# Side-chain replacements in a minibinder against an aminoglycoside nucleotidyltransferase

The target was an aminoglycoside nucleotidyltransferase from Cyanophyceae, or possibly one domain of that enzyme. The site consisted mainly of strands and adjoining loops, where a hydrophobic patch lay among numerous acidic side chains.

Target sequence: MNDAVSENHIQALKFIIPIFEEHNITYRITGGLAGNLYGSHWELHDIDIEVARKDIELVAELFKEYIAIDLMRIVDDEFDLFMMTLVIHGVDVEINQAEEAFIYHHDTPVKLDDDLSVFNTFYYEGLRLKVKPLKQIIEYKELLGRHQDVIDLITLTS

Starting binder sequence: MLRRLAAMSDEELEEYFDKNWPRLWEGYLREARAKGETPLPEEEVRRMQRKYFFEAFRRYKRYLAQ

The two are predicted to dock like this:
Amino acid sequence: MNDAVSENHIQALKFIIPIFEEHNITYRITGGLAGNLYGSHWELHDIDIEVARKDIELVAELFKEYIAIDLMRIVDDEFDLFMMTLVIHGVDVEINQAEEAFIYHHDTPVKLDDDLSVFNTFYYEGLRLKVKPLKQIIEYKELLGRHQDVIDLITLTS
Amino acid sequence: MLRRLAAMSDEELEEYFDKNWPRLWEGYLREARAKGETPLPEEEVRRMQRKYFFEAFRRYKRYLAQ
């Protein structure tokens, strides 16, 4: 974990998370960073954060100077997400709306979990982070058919 | 995810948008329904979303080229 998370990632988190806390933004850390926090050694590129629908427009306003891709719906073969991209300290921060998020399993949309009240708390670099439960990350990877990712994450459950 | 799209040529982005339009349209309809709004005609929405999509990625491509 420590090798994957760069100083720039830490500085981006130290910028974002206090502002989220100040404004009572409902969020959970997801993606590669969540995996790293649980102990994976995956290379970290973006910071991925899911945010409640009630807060996502406020997040866009609060970080408007950092927006690289405005809040919009992005759809591909795997995902249907309402999201934006920020760049902070040279790090891409992808923020998606938790509600109405879908993945495609055999071309059928499967709604993702959007209950942001369920999270694990991590204390990291002086920050208190709310992180998507590992079981939910594993289920998500299973639906996407990412078998090696599932194996990597299962070894972290004990 | 979005950085990968920004690496595509304009032609590849057009193909990407056209391929995924049915799902984008479905997403628009879901949002309109959730807000209690009457959806606009499909061709009008498609034209507006295409314009917005390409303006956003043109800006992001310039950012990444710096």

The binder had 66 residues and three helices. Its N-terminus and helix 1 lay against target I74, M83 and E94, helix 2 ran past target R73 and V75, and helix 3 covered target I69 and M72. Each variant carried one replacement in the best design so far, termed the parent. All structures and outcomes were computed, and none was tested experimentally.

## 1. A56W

Binder A56, in helix 3, made only glancing contact with target A68, I69 and M72. When placed in the parent, A56W shifted predicted binding unfavorably and was not kept. The variant could not be positioned reliably on the target, possibly because the space beside helix 3 was too small for an indole ring.

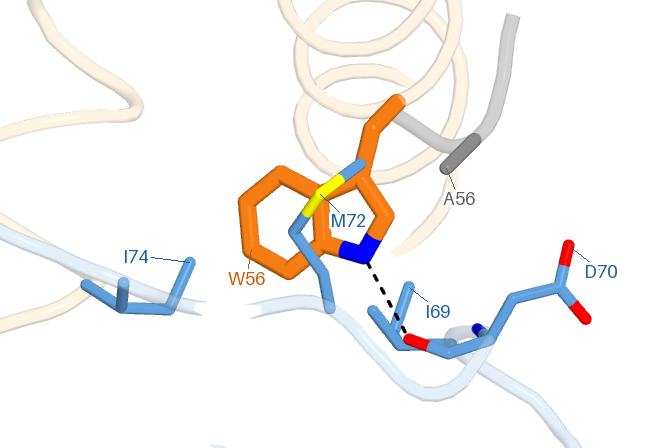
A56W, with the old side chain in gray, the new one in orange, and target I69, D70, M72 and I74 in blue. Throughout, dashed lines are the polar contacts of just the one model drawn; the text counts only contacts that most of the models share.

## 2. R23W

In helix 2, binder R23 rested against target V75 and Y104, hydrogen-bonded to the D76 backbone and formed a salt bridge with D107. R23W made predicted binding much weaker, and the parent was retained. No dependable binding geometry emerged. A rigid, uncharged ring probably could not reproduce the reach and polar contacts of arginine.

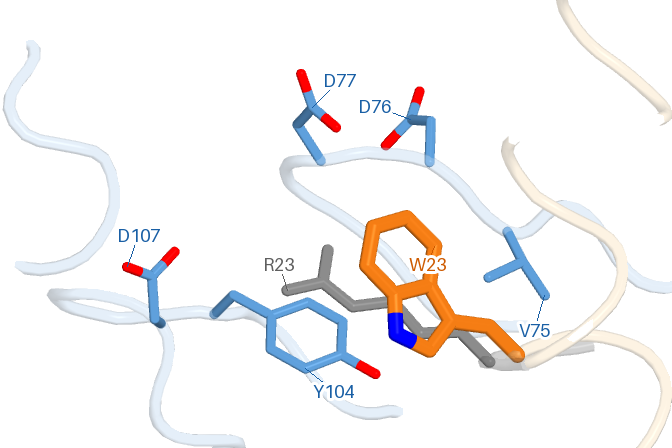
R23W with target V75, D76, D77, Y104 and D107.

## 3. L2K

Binder L2, at the start of helix 1, contacted target I69, I74 and M83, while its backbone hydrogen-bonded to E94. Once L2K was introduced, the modelled interaction strengthened, and this variant became the parent.

K2 formed salt bridges with target D46, D92 and E94 and lay against I69 and T85. Lysine probably suited this boundary between nonpolar and acidic surfaces because it carries a charge at the end of a hydrocarbon chain. Elsewhere, binder M1 gained contact with target D76, and binder R23 and E31 gained hydrogen bonds to target Y104 and Q97, respectively.

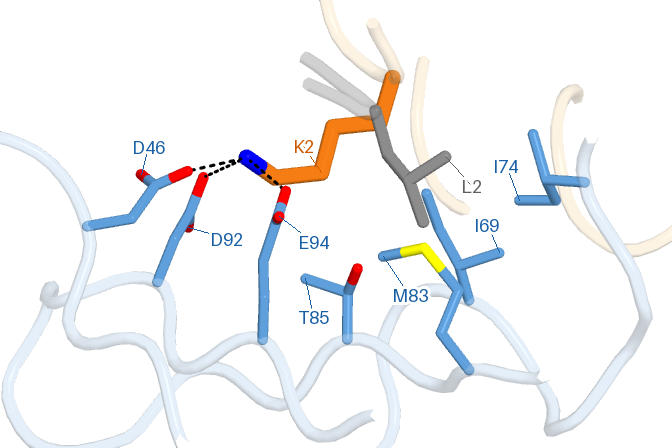
L2K among target D46, I69, I74, M83, T85, D92 and E94.

## 4. R23H

Binder R23 now touched target V75 and Y104, with hydrogen bonds to Y104 and the D76 backbone. For predicted binding, R23H was detrimental, so arginine stayed. Histidine preserved the V75 and Y104 contacts but lost the bond to D76. Together with R23W, this suggested a preference for a long, flexible, positive side chain near the acidic loop.

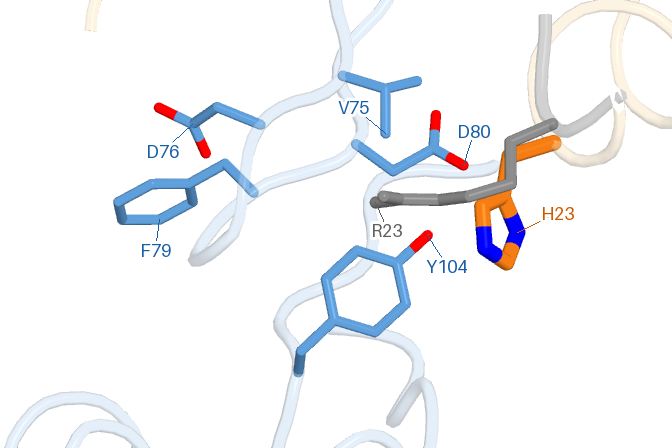
R23H beside target V75, D76, F79, D80 and Y104.

## 5. Y16H

Binder Y16, in helix 2, hydrogen-bonded to the backbone of target V75. In the parent, Y16H shifted predicted binding favorably and was carried forward. H16 kept that bond and added contact with target D76, although binder R23 lost its bond to the D76 backbone. The smaller polar ring may have fitted more closely against the loop.

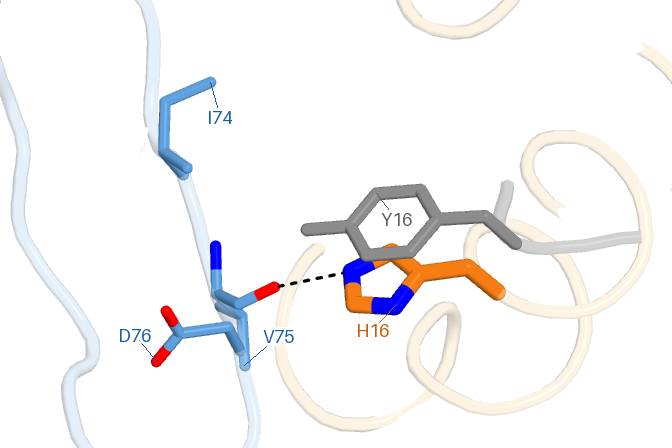
Y16H with target I74, V75 and D76.

## 6. E31D

Binder E31, in helix 2, formed salt bridges with target R53 and R73 and a hydrogen bond with Q97. E31D made no appreciable difference to predicted binding, and the parent was kept. The shorter aspartate only grazed the two arginines. The hydrogen bond from binder R23 to target Y104 and a salt bridge from binder K35 to target E57 also disappeared. The contacts did not explain why these losses were tolerated.

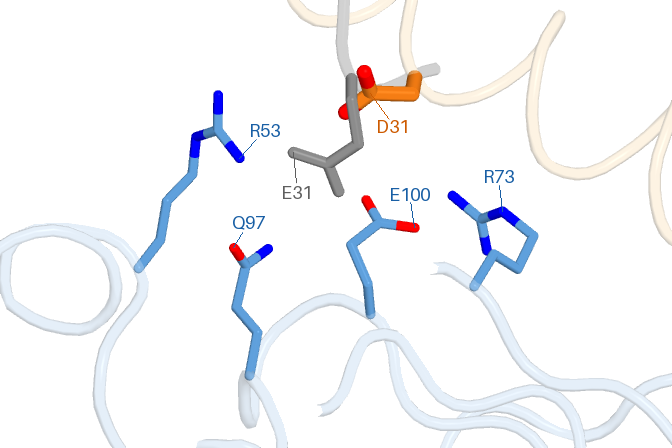
E31D near target R53, R73, Q97 and E100.

## 7. M1V

The binder's N-terminal M1 lay against target I74, D76, F79 and M83. With M1V introduced, the modelled interaction persisted essentially unaltered, and methionine was retained. Valine reached only I74 and D76, which suggested that the contacts with F79 and M83 contributed little.

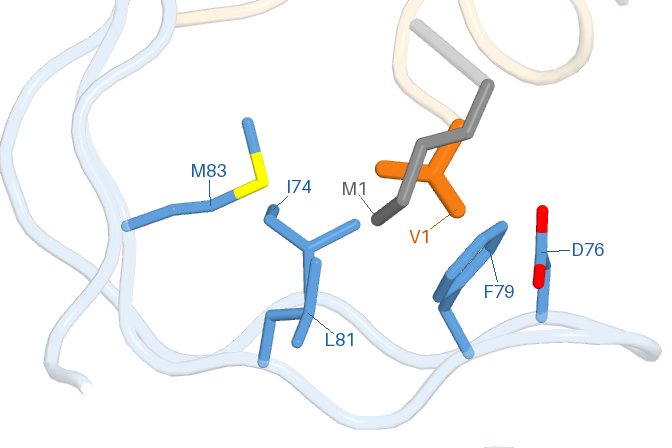
M1V with target I74, D76, F79, L81 and M83.

## 8. E31Y

Binder E31 still paired with target R53 and R73 and hydrogen-bonded to Q97. For predicted binding, E31Y was strongly detrimental and was discarded. The variant had no reliable placement on the target. Because aspartate had given up the same bonds at little cost, the likelier causes were the bulk of tyrosine or the removal of negative charge beside two arginines.

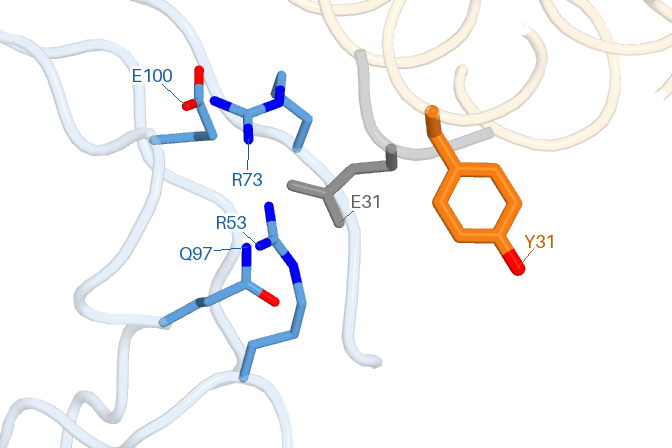
E31Y, overlaid on the parent's pose, with target R53, R73, Q97 and E100.

## 9. K2F

In the parent structure used for this comparison, binder K2 touched target I69 and E94, without the salt bridges seen earlier. Placing K2F in the parent shifted predicted binding unfavorably, so lysine remained. Phenylalanine contacted target I69, I74, M83, M84 and T85, and binder M1 gained a backbone hydrogen bond to target E94. The broader packing apparently did not compensate for losing a polar group near the target's carboxylates.

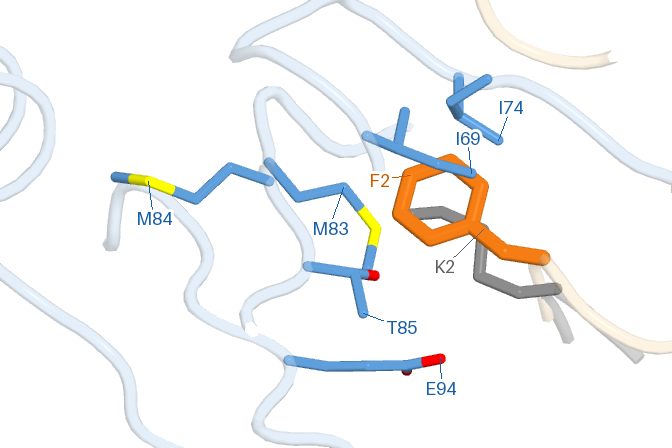
K2F among target I69, I74, M83, M84, T85 and E94.

## 10. R4K

Binder R4, in helix 1, formed a salt bridge with target D77. R4K left predicted binding about the same and was not adopted. Lysine made no persistent contact with the target. Either the bridge mattered little, or a positive charge near the acidic loop may have been sufficient.

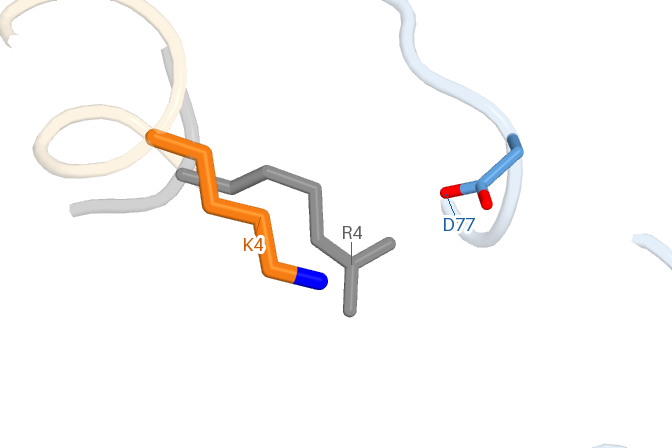
R4K with target D77.

## 11. A56K

Binder A56 sat against target M72 in this parent. Once A56K was introduced, the modelled interaction weakened markedly, and alanine was kept. K56 only brushed target I69. Binder R59 lost its salt bridge to target D70, binder R23 exchanged its hydrogen bond to target Y104 for a salt bridge to D107, and binder R3 gained a hydrogen bond to target H45. As with tryptophan, a large side chain probably disturbed the seating of helix 3, here with the added cost of a charge against a nonpolar surface.

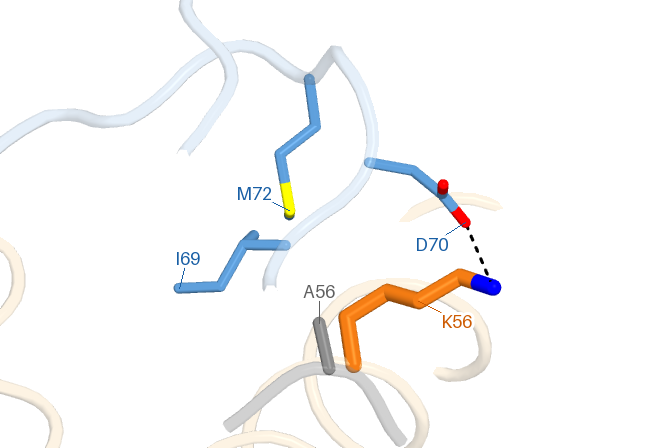
A56K beside target I69, D70 and M72.

## 12. R30F

Binder R30, in helix 2, formed salt bridges with target D80 and E100 and lay against F102, close to the like charge of target R73. For predicted binding, R30F was highly detrimental and was rejected. No trustworthy bound arrangement was obtained. Losing the salt bridges probably outweighed any relief of repulsion from R73.

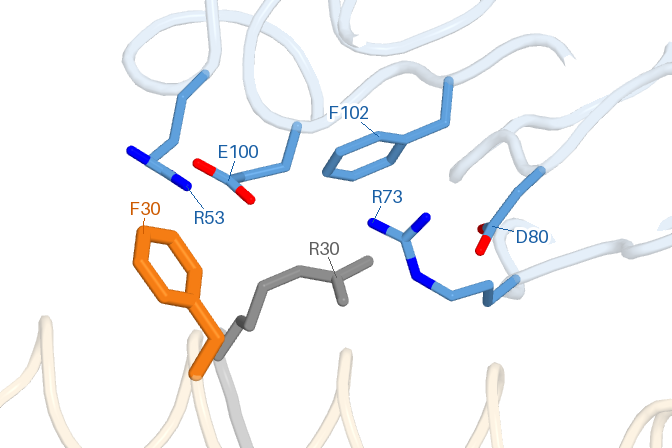
R30F, overlaid on the parent's pose, with target R53, R73, D80, E100 and F102.

## 13. Y52N

Binder Y52, in helix 3, made only marginal contact with target M72. When placed in the parent, Y52N shifted predicted binding favorably and was carried forward. Asparagine touched M72 just as lightly, so the contacts did not account for the gain.

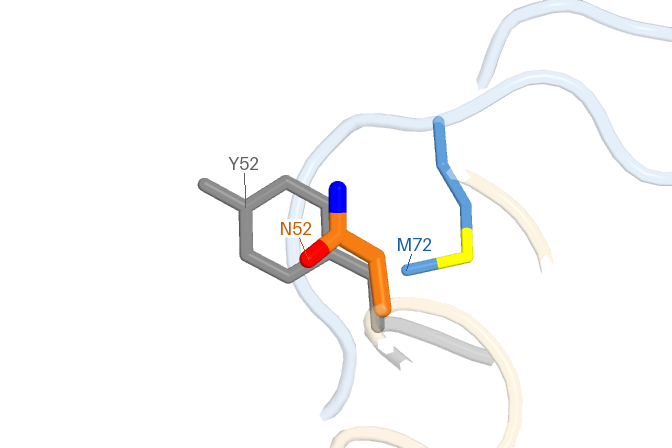
Y52N with target M72.

## 14. R59P

Binder R59, in helix 3, formed a salt bridge with target D70. R59P made predicted binding far weaker, and arginine was retained. P59 had no stable contact with the target. Proline removed the charge and, lacking a backbone amide hydrogen, may also have distorted the helix. This variant did not separate the two effects.

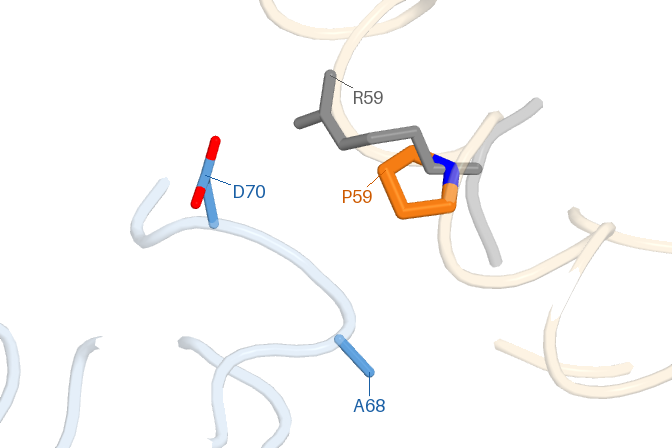
R59P near target A68 and D70.

## 15. N20D

Binder N20, in helix 2, rested on target V75. After N20D was introduced, the modelled interaction weakened sharply, and the parent stood. The variant's position on the target was uncertain. Since the two side chains are nearly equal in size, the likely cause was the new negative charge, next to nonpolar V75 and near acidic target D76.

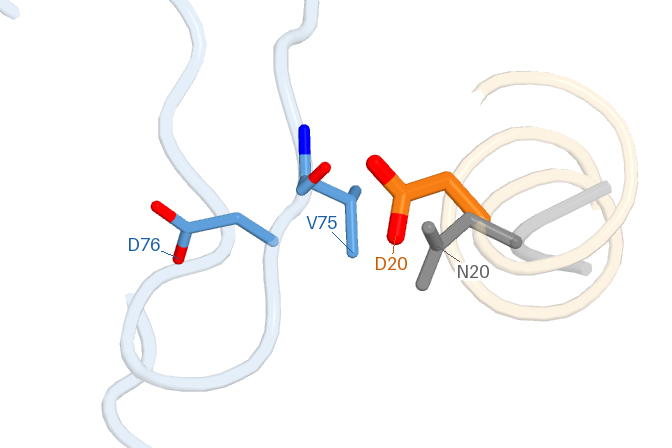
N20D, overlaid on the parent's pose, with target V75 and D76.

## 16. K2T

In this parent, binder K2 formed salt bridges with target D46, D92 and E94 and contacted I69 and T85. For predicted binding, K2T was beneficial, and the variant became the parent.

T2 lay against target I69 and M83, hydrogen-bonded to T85 and E94, and also bonded to E94 through its backbone. Binder M1 gained contact with target V75 and a backbone hydrogen bond to E94, while binder R4 gained a salt bridge to target D76. Threonine may have seated the N-terminus more snugly while offering a polar group that leucine and phenylalanine lacked.

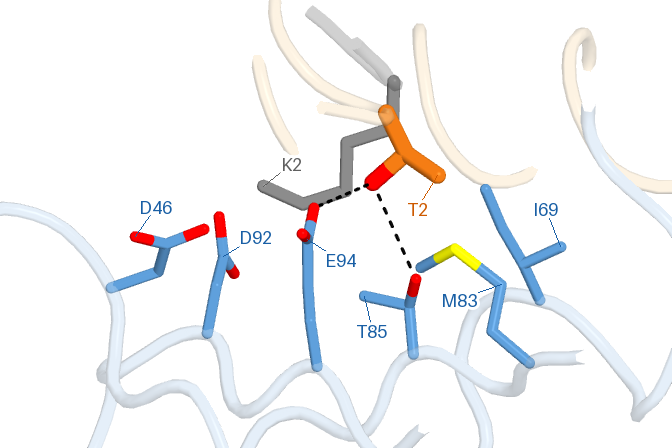
K2T among target D46, I69, M83, T85, D92 and E94.

## 17. F53W

Binder F53, in helix 3, made nonpolar contacts with target M72 and I74. In the parent, F53W shifted predicted binding unfavorably and was not kept. Tryptophan preserved those contacts and added a hydrogen bond to the backbone of target R73. However, binder E31 lost its bonds to target R73 and Q97, and binder A56 lost contact with target I69. The larger ring may have displaced neighboring parts of the interface.

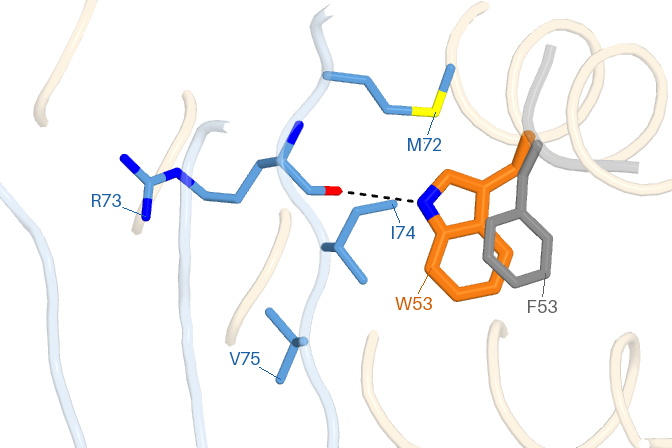
F53W with target M72, R73, I74 and V75.

## Final design

The best design combined L2T/Y16H/Y52N, with position 2 having passed through lysine. Its predicted binding was far better than that of the starting design, and its interface was modelled with confidence.

Final binder sequence: MTRRLAAMSDEELEEHFDKNWPRLWEGYLREARAKGETPLPEEEVRRMQRKNFFEAFRRYKRYLAQ

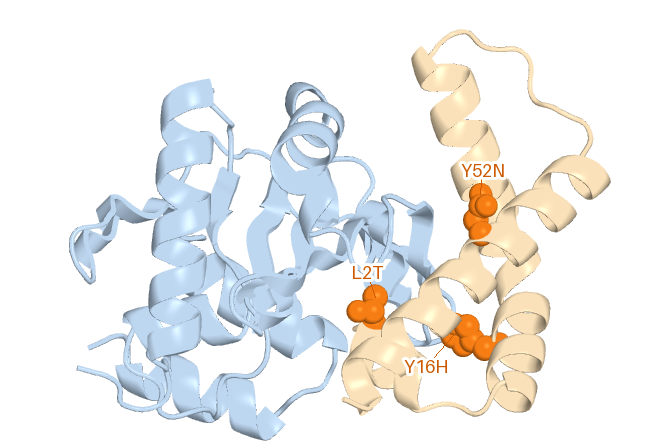
The whole final complex, with the target in pale blue, the binder in pale orange and the side chains that differ from the start as orange spheres.

## What the predictions favored against this target

At binder position 2, the predictions favored a side chain that combined nonpolar contact at target I69 with polar bonding near T85 and E94. Threonine did best, and lysine outperformed both leucine and phenylalanine. Binder positions 1 and 4 tolerated conservative replacements.

Along helix 2, they favored histidine at position 16 and uncharged asparagine at 20, both beside target V75. Arginine was preferred at 23, against target V75 and Y104, and at 30, opposite target D80 and E100. Either acidic residue served at position 31, facing target R53 and R73.

Along helix 3, they favored phenylalanine at 53 and a small alanine at 56 over the hydrophobic patch of target I69, M72 and I74, with arginine at 59 paired to target D70. Asparagine was preferred to tyrosine at 52, for no evident structural reason.

The changes to avoid, according to the predictions, were aromatic rings at binder positions 2, 23, 30 and 31, added bulk at 53 or 56, a negative charge at 20, and proline at 59.